The target is the molecular chaperone DnaJ from Gammaproteobacteria.

Target sequence: MKYLLSLLFIILLPGTVYGEDLGYAGYNKEGQSVGEKLSELKGDKSFNVYEQGGWTIASSQDGVMYSFTPENHPAHPAYVERRVIEREGAVYIDMSARCGASKAACDDLVRSFQELNKKIIQNMGG

Starting minibinder: MSKILLMLPVPINDGGDYVLLPVEVDINDTKDIQKIADLIEKYNISIKDVFKAFKKVENSLDDPKEKIELRKYTAQFGGFVSAYFALKKLN

In silico complex, binder last:
Amino acid sequence: MKYLLSLLFIILLPGTVYGEDLGYAGYNKEGQSVGEKLSELKGDKSFNVYEQGGWTIASSQDGVMYSFTPENHPAHPAYVERRVIEREGAVYIDMSARCGASKAACDDLVRSFQELNKKIIQNMGG
Amino acid sequence: MSKILLMLPVPINDGGDYVLLPVEVDINDTKDIQKIADLIEKYNISIKDVFKAFKKVENSLDDPKEKIELRKYTAQFGGFVSAYFALKKLN
């Protein structure tokens, strides 16, 4: 006697759902620390470094901007790099970040800048 | 083209009345972005109105290359004012 037993158990596991990988770098590896990046930019004459609202900002003539968290920020130390780019007649804001605090704090930092960038582009397009 | 003229509406009361402030900007000089941000703060100019002023200048240009360069500058302005004004509120 043949029988086909095709019991497909779809097991819904209760558990912690980790959020998306937002693509930022942690403190540890592949490049400079947050402090080393700031020191580099302070020594680079193509960058104007200033303080605004507790943040340290470094901006260049060719449209690169770094925003370094203030000491009391939940994601501190971190920075967000933004770059204005053009592709096929359209203008975009390209973004990267370095943040090794908690995942929640770093994700909130990155999402807040993603929202700011979206509003900038929306205001440009009307 | 390296210099543009922005016509920025400066509010003069709470009723929506304004005067236009002419601001000459060199689009090859990002330090002029700081000048614009300082004027926004000093005169309580709407950031949205500044983007509209940039768009009016862009619409007056015939050369697509010049339009693209102006759009790049406008995005740099947007990046700057987000740091200059919005980040204060994130602290």

All structures and outcomes here are computed predictions rather than measurements, and real binding may differ.

## I68S

Binder I68, in helix 3, rests against target E86 and G89. What does the mutation I68S do?

The variant underperforms the starting design in silico by a wide margin and is dropped. It cannot be placed reliably on the target, which suggests that serine is too small or polar to replace isoleucine here.

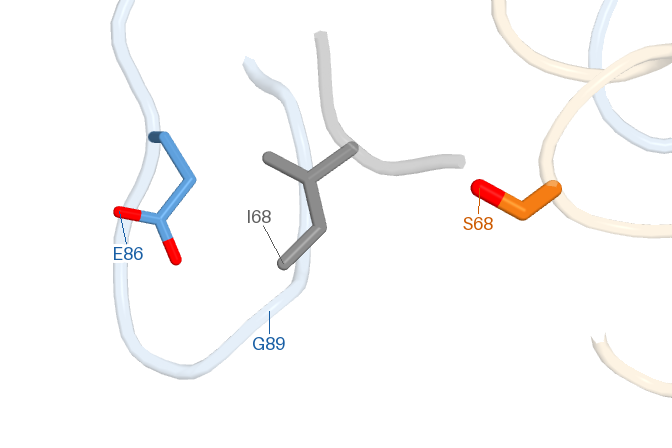
I68S laid onto the earlier design's pose, with the old side chain gray, the new one orange, and target E86 and G89 blue. Only one of the repeated predictions is pictured each time, with dashes for its possible hydrogen bonds; the text goes by what most predictions agree on, which may be fewer bonds.

## A86E

Binder A86, further along helix 3, has no consistent contact with the target. How does A86E fare?

The modelled interface improves, making this the best design so far. Glutamate reaches target L116, probably because its longer side chain offers methylene groups for the leucine to lie against.

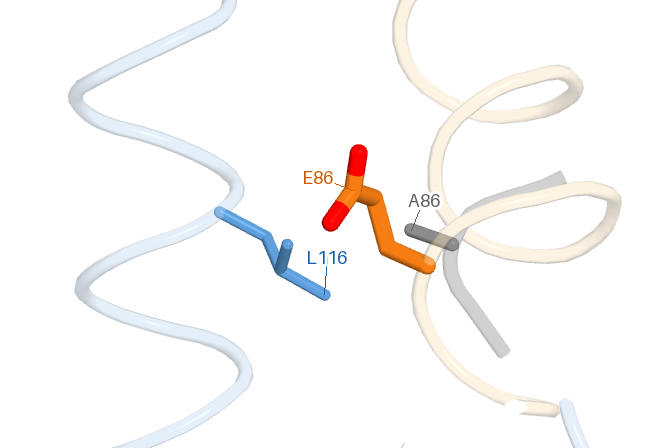
A86E beside target L116.

## Y84F

Binder Y84, in helix 3, lies against target Q52. What happens when Y84F removes its hydroxyl?

Predicted binding is about the same, and tyrosine stays. Phenylalanine still meets target Q52, so the hydroxyl seems dispensable. Elsewhere, binder T30 loses a hydrogen bond to target Q61, and binder F80 leaves target M65.

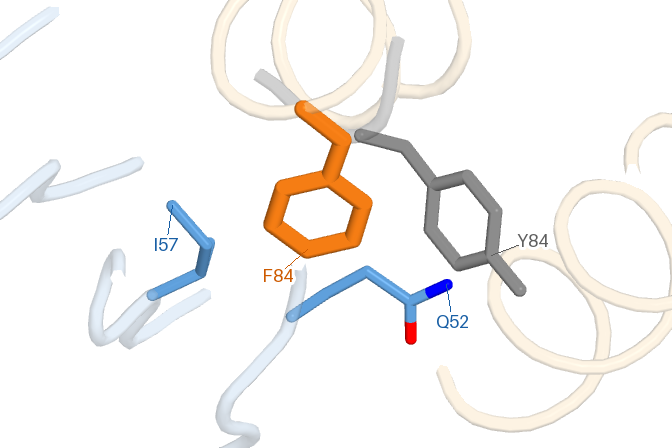
Y84F with target Q52 and I57.

## E86K

Binder E86 now touches target L116. What comes of reversing its charge with E86K?

The mutation is computed to be unfavorable. Lysine lies against target W55 instead, while binder T30 loses its hydrogen bonds to target Q61 and binder F51 parts from target I120. These losses may matter as much as the charge.

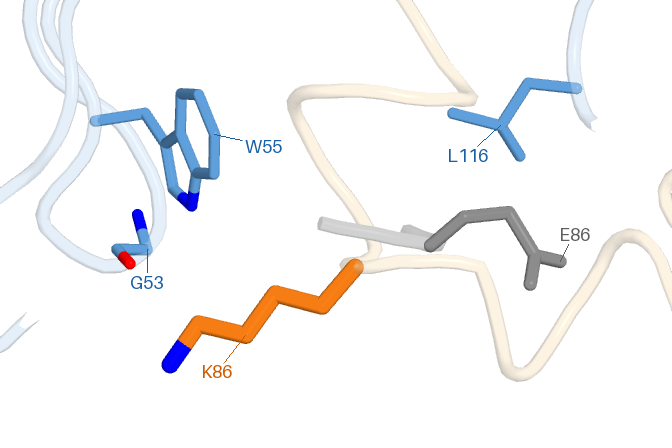
E86K with target G53, W55 and L116.

## E86Y

How does E86Y, which swaps the same glutamate beside target L116 for an aromatic residue, affect the design?

It underperforms the best design so far in silico, so glutamate remains. Tyrosine meets target W55 and hydrogen-bonds to target H73, but neither it nor binder L87 touches target L116. The new contacts apparently do not repay that loss.

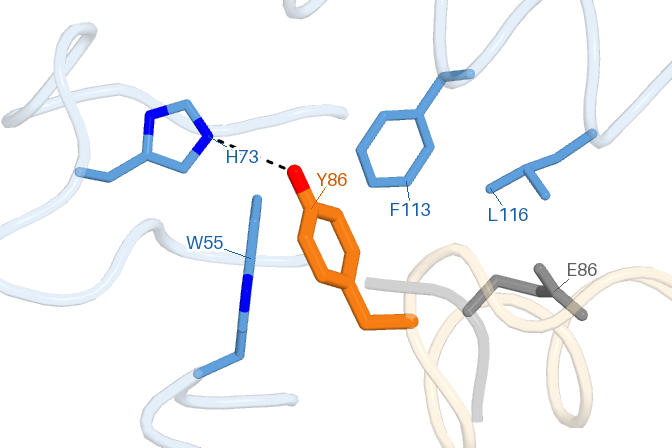
E86Y with target W55, H73, F113 and L116.

## T30S

Binder T30, in helix 1, sits against target Q61 and hydrogen-bonds to it through both backbone and side chain. What follows when T30S removes a methyl group?

The variant is predicted to bind more weakly and is set aside. Serine keeps only the backbone bond to target Q61, and its side chain bonds to target N48. Threonine's methyl may both supply packing and orient the hydroxyl.

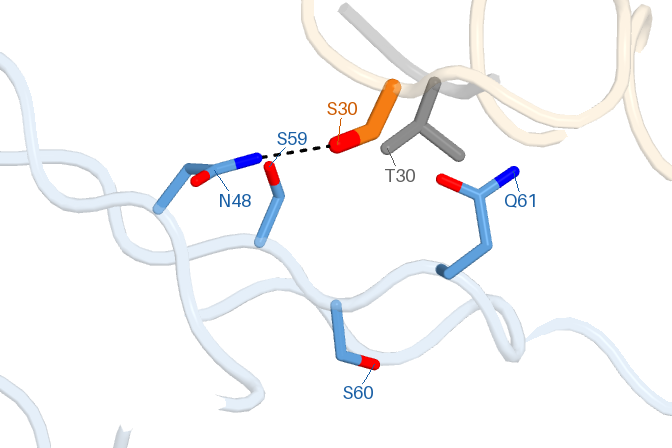
T30S with target N48, S59, S60 and Q61.

## F51S

From helix 2, binder F51 leans on target I120, N123 and M124. What is the effect of F51S?

It is computed to be strongly unfavorable, and phenylalanine stays. No dependable bound arrangement emerges, probably because a small polar residue cannot cover this largely hydrophobic face of the target's helix.

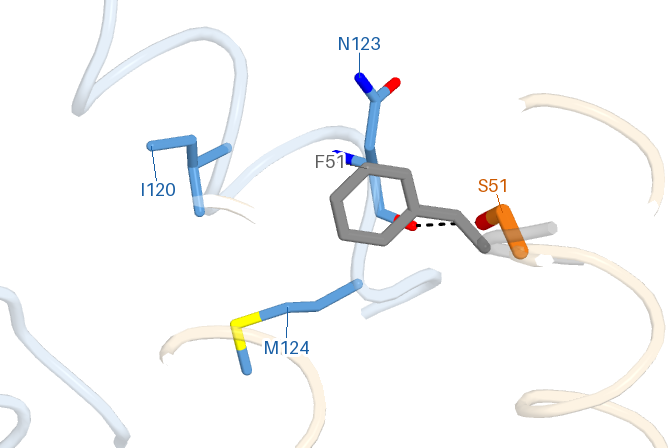
F51S with target I120, N123 and M124.

## Y84K

Y84K replaces the binder's ring beside target Q52 with a flexible, positively charged chain. How does the interface respond?

The modelled interface improves greatly, and Y84K joins A86E in the best design so far. Lysine still touches target Q52, so the local contacts do not explain the gain. Elsewhere, binder R71 gains contact with target V91 and a hydrogen bond to the backbone of target M124. Binder L90 reaches target S112, while binder L87 leaves target L116. Helix 3 may be settling better as a whole.

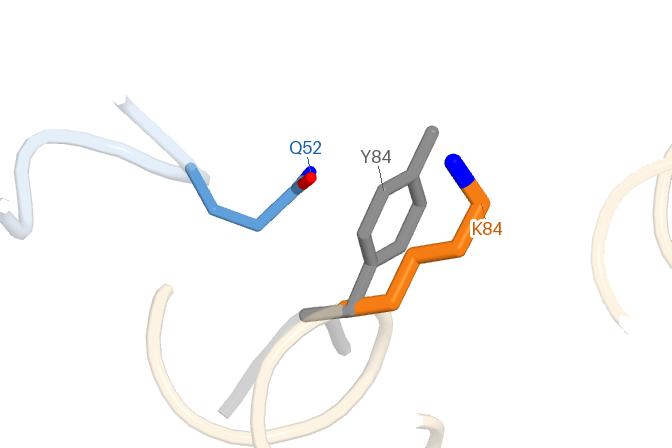
Y84K beside target Q52.

## E86D

Binder E86 still rests on target L116. What if E86D keeps the charge but shortens the chain?

Binding is predicted to weaken, so glutamate is retained. Aspartate finds no lasting partner on the target, which suggests that negative charge is not enough without glutamate's reach.

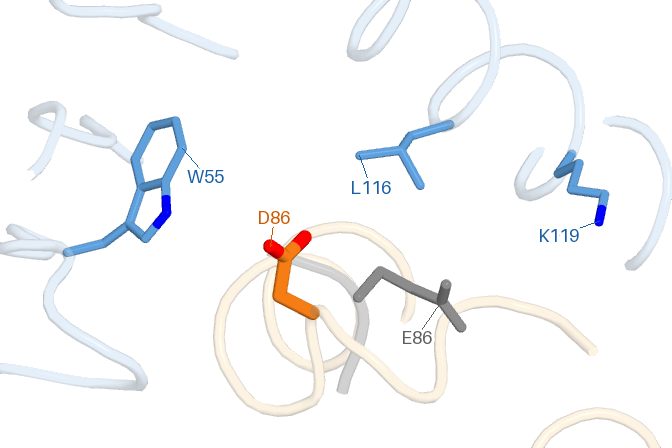
E86D with target W55, L116 and K119.

## G79L

Binder G79, in the middle of helix 3, hydrogen-bonds to target R82 through its backbone. What does adding a side chain with G79L do?

The variant is predicted to bind more tightly and becomes the best design so far. Leucine nestles among target M65, R82, V84 and I93, likely filling a mostly hydrophobic space that glycine leaves empty, although the backbone bond is gone. It may also steady the helix. Binder R71 meanwhile leaves target M124 and bonds to the backbone of target G89.

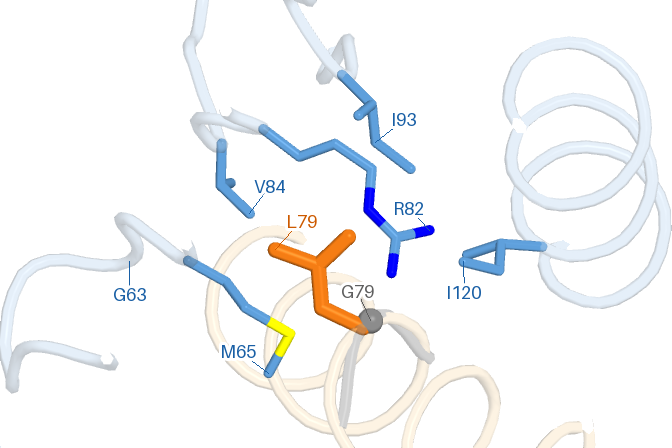
G79L with target M65, R82, V84, I93 and nearby residues.

## K84N

Binder K84 lies alongside target Q52. How does the shorter, neutral side chain of K84N compare?

It underperforms in silico, and lysine stays. Asparagine keeps the contact and adds hydrogen bonds to target Y50 and, through its backbone, target Q52, so the contacts do not explain the decline. Its lower helix propensity is one possible cause.

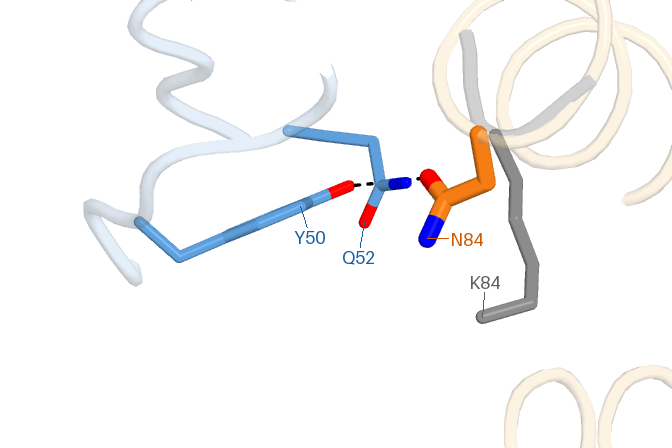
K84N with target Y50 and Q52.

## A83V

Binder A83, in helix 3, touches target M65. What does the added bulk of A83V bring?

The mutation is computed to be roughly neutral and is not kept. Valine contacts target Q52, I57 and M65, and binder S82 and L90 reach target L116. However, binder L87 loses its backbone hydrogen bond to target W55, so gains and losses may cancel.

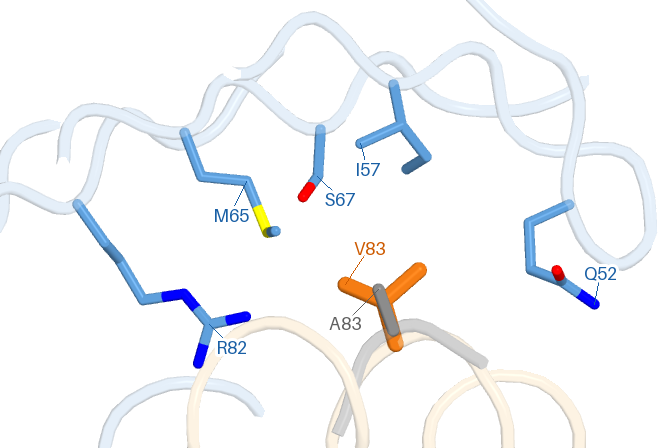
A83V with target Q52, I57, M65, S67 and R82.

## F51N

In the best design so far, binder F51 covers target N123 and M124. What happens with the polar amide of F51N?

The modelled interface deteriorates, and the variant is discarded. Asparagine touches only target N123. Binder Q76 loses its bond to the backbone of target Q61, though binder K72 gains contact with target E86. As with serine, the likely cost is lost hydrophobic packing.

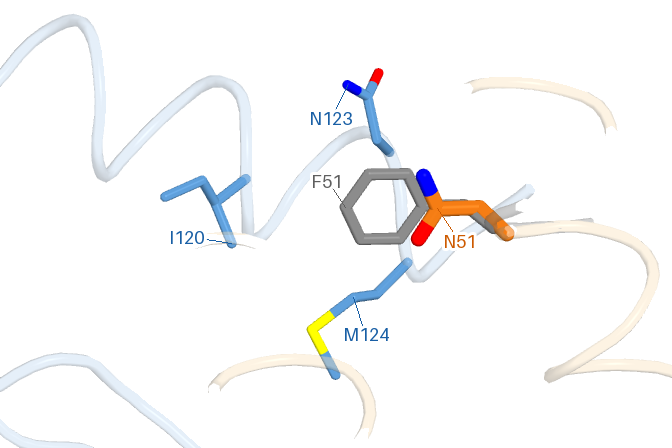
F51N with target I120, N123 and M124.

## L79W

Binder L79 sits among target M65, R82, V84 and I93. How does the larger side chain of L79W fare there?

The variant is predicted to bind far more weakly, so leucine remains. Tryptophan keeps those neighbors and adds target G63, V64 and R83, and binder R71 returns to target M124. Yet binder Q76 loses its bond to target Q61, and binder A83 leaves target M65. The ring is probably too big, easing adjacent parts of the helix away.

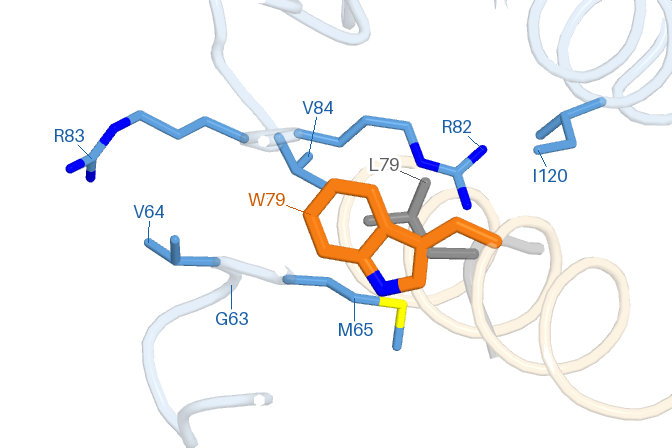
L79W with target G63, V64, M65, R82, R83, V84 and I120.

## T74V

Binder T74, in helix 3, contacts target M124. What results when T74V trades its hydroxyl for a methyl?

The two designs perform about equally in silico, and threonine stays. Valine has a similar shape and makes the same contact, so the hydroxyl appears to matter little.

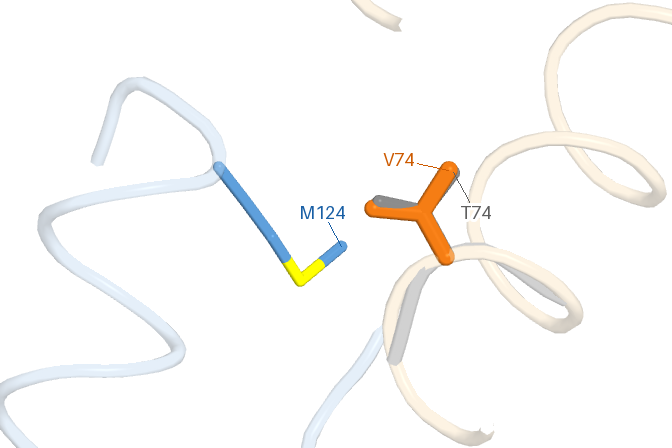
T74V beside target M124.

## Q76M

Binder Q76, in helix 3, touches target G63 and hydrogen-bonds to the backbone of target Q61. What does the nonpolar replacement Q76M do?

Predicted binding hardly changes, and the mutation is not adopted. Methionine gives up the hydrogen bond but contacts target V84 as well as G63, plausibly an even trade.

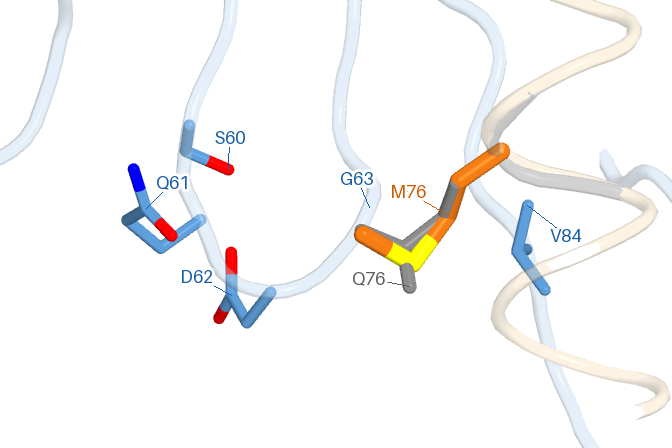
Q76M with target S60, Q61, D62, G63 and V84.

## A83Q

What if A83Q replaces the binder's alanine next to target M65 with a long polar side chain?

The variant is about level with the best design so far in silico, so alanine remains. Glutamine meets target I57 and hydrogen-bonds to target S67. The backbone of binder L79 bonds to target R82, and binder S82 reaches target L116 and I120. Perhaps offsetting this, binder E86 leaves target L116 and binder L87 loses its backbone bond to target W55.

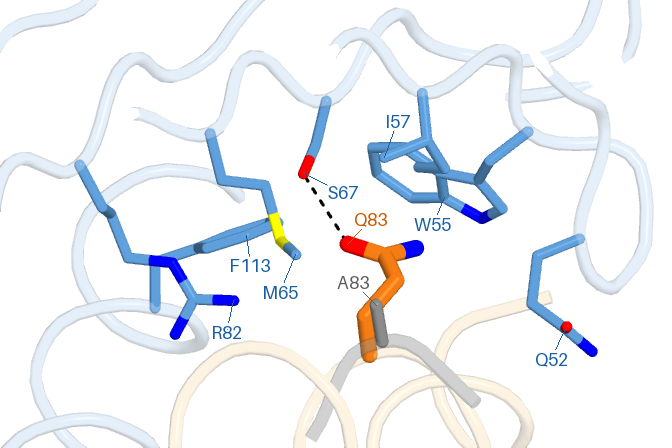
A83Q with target I57, M65, S67 and surrounding residues.

## L90V

Binder L90, at the tip of helix 3, lies against target S112 and F113, and its backbone hydrogen-bonds to target H73. What does shortening it with L90V do?

The computed effect is negligible, and leucine is kept. Valine only grazes target W55 and H73, and binder L87 loses its backbone bond to target W55. The lost contacts seem to contribute little.

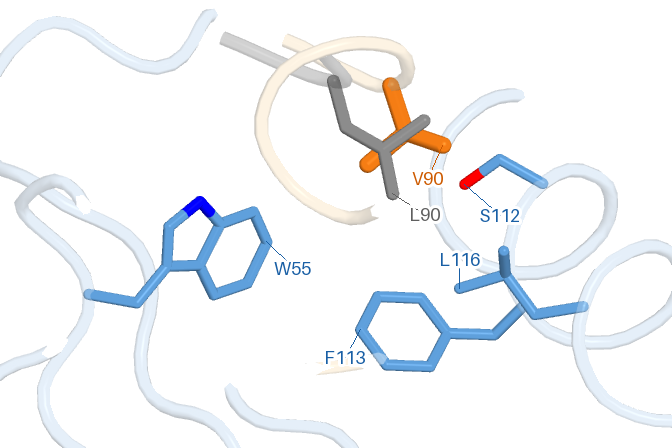
L90V with target W55, S112, F113 and L116.

## What the predictions favor

The best design overall carries G79L, Y84K and A86E. It far outperforms the starting design in silico, and its interface is modelled with confidence.

Final sequence: MSKILLMLPVPINDGGDYVLLPVEVDINDTKDIQKIADLIEKYNISIKDVFKAFKKVENSLDDPKEKIELRKYTAQFGLFVSAKFELKKLN

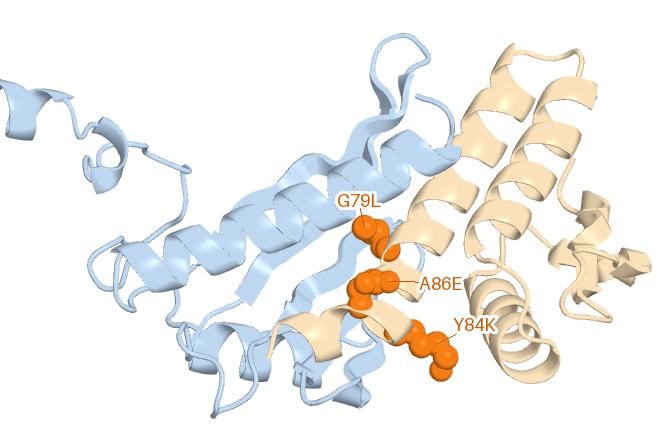
The final complex, with the target pale blue, the binder pale orange and the side chains from G79L, Y84K and A86E as orange spheres.

Binder helix 3 carries most of the modelled interface. The predictions favor a medium-sized hydrophobic residue, leucine, at position 79, facing target M65, R82, V84 and I93. They prefer lysine at binder position 84, beside target Q52, to an aromatic residue or asparagine. At binder position 86 they favor glutamate, which reaches target L116 where alanine, aspartate, lysine and tyrosine do not.

They also favor keeping the binder's hydrophobic F51 and I68, along with T30 for its hydrogen bonds to target Q61. Binder positions 74, 76, 83 and 90 tolerate the replacements tried without clear gain. The changes to avoid are small polar residues at 51 or 68, serine at 30 and tryptophan at 79, where a side chain that fits is predicted to bind more tightly than one that touches more of the target.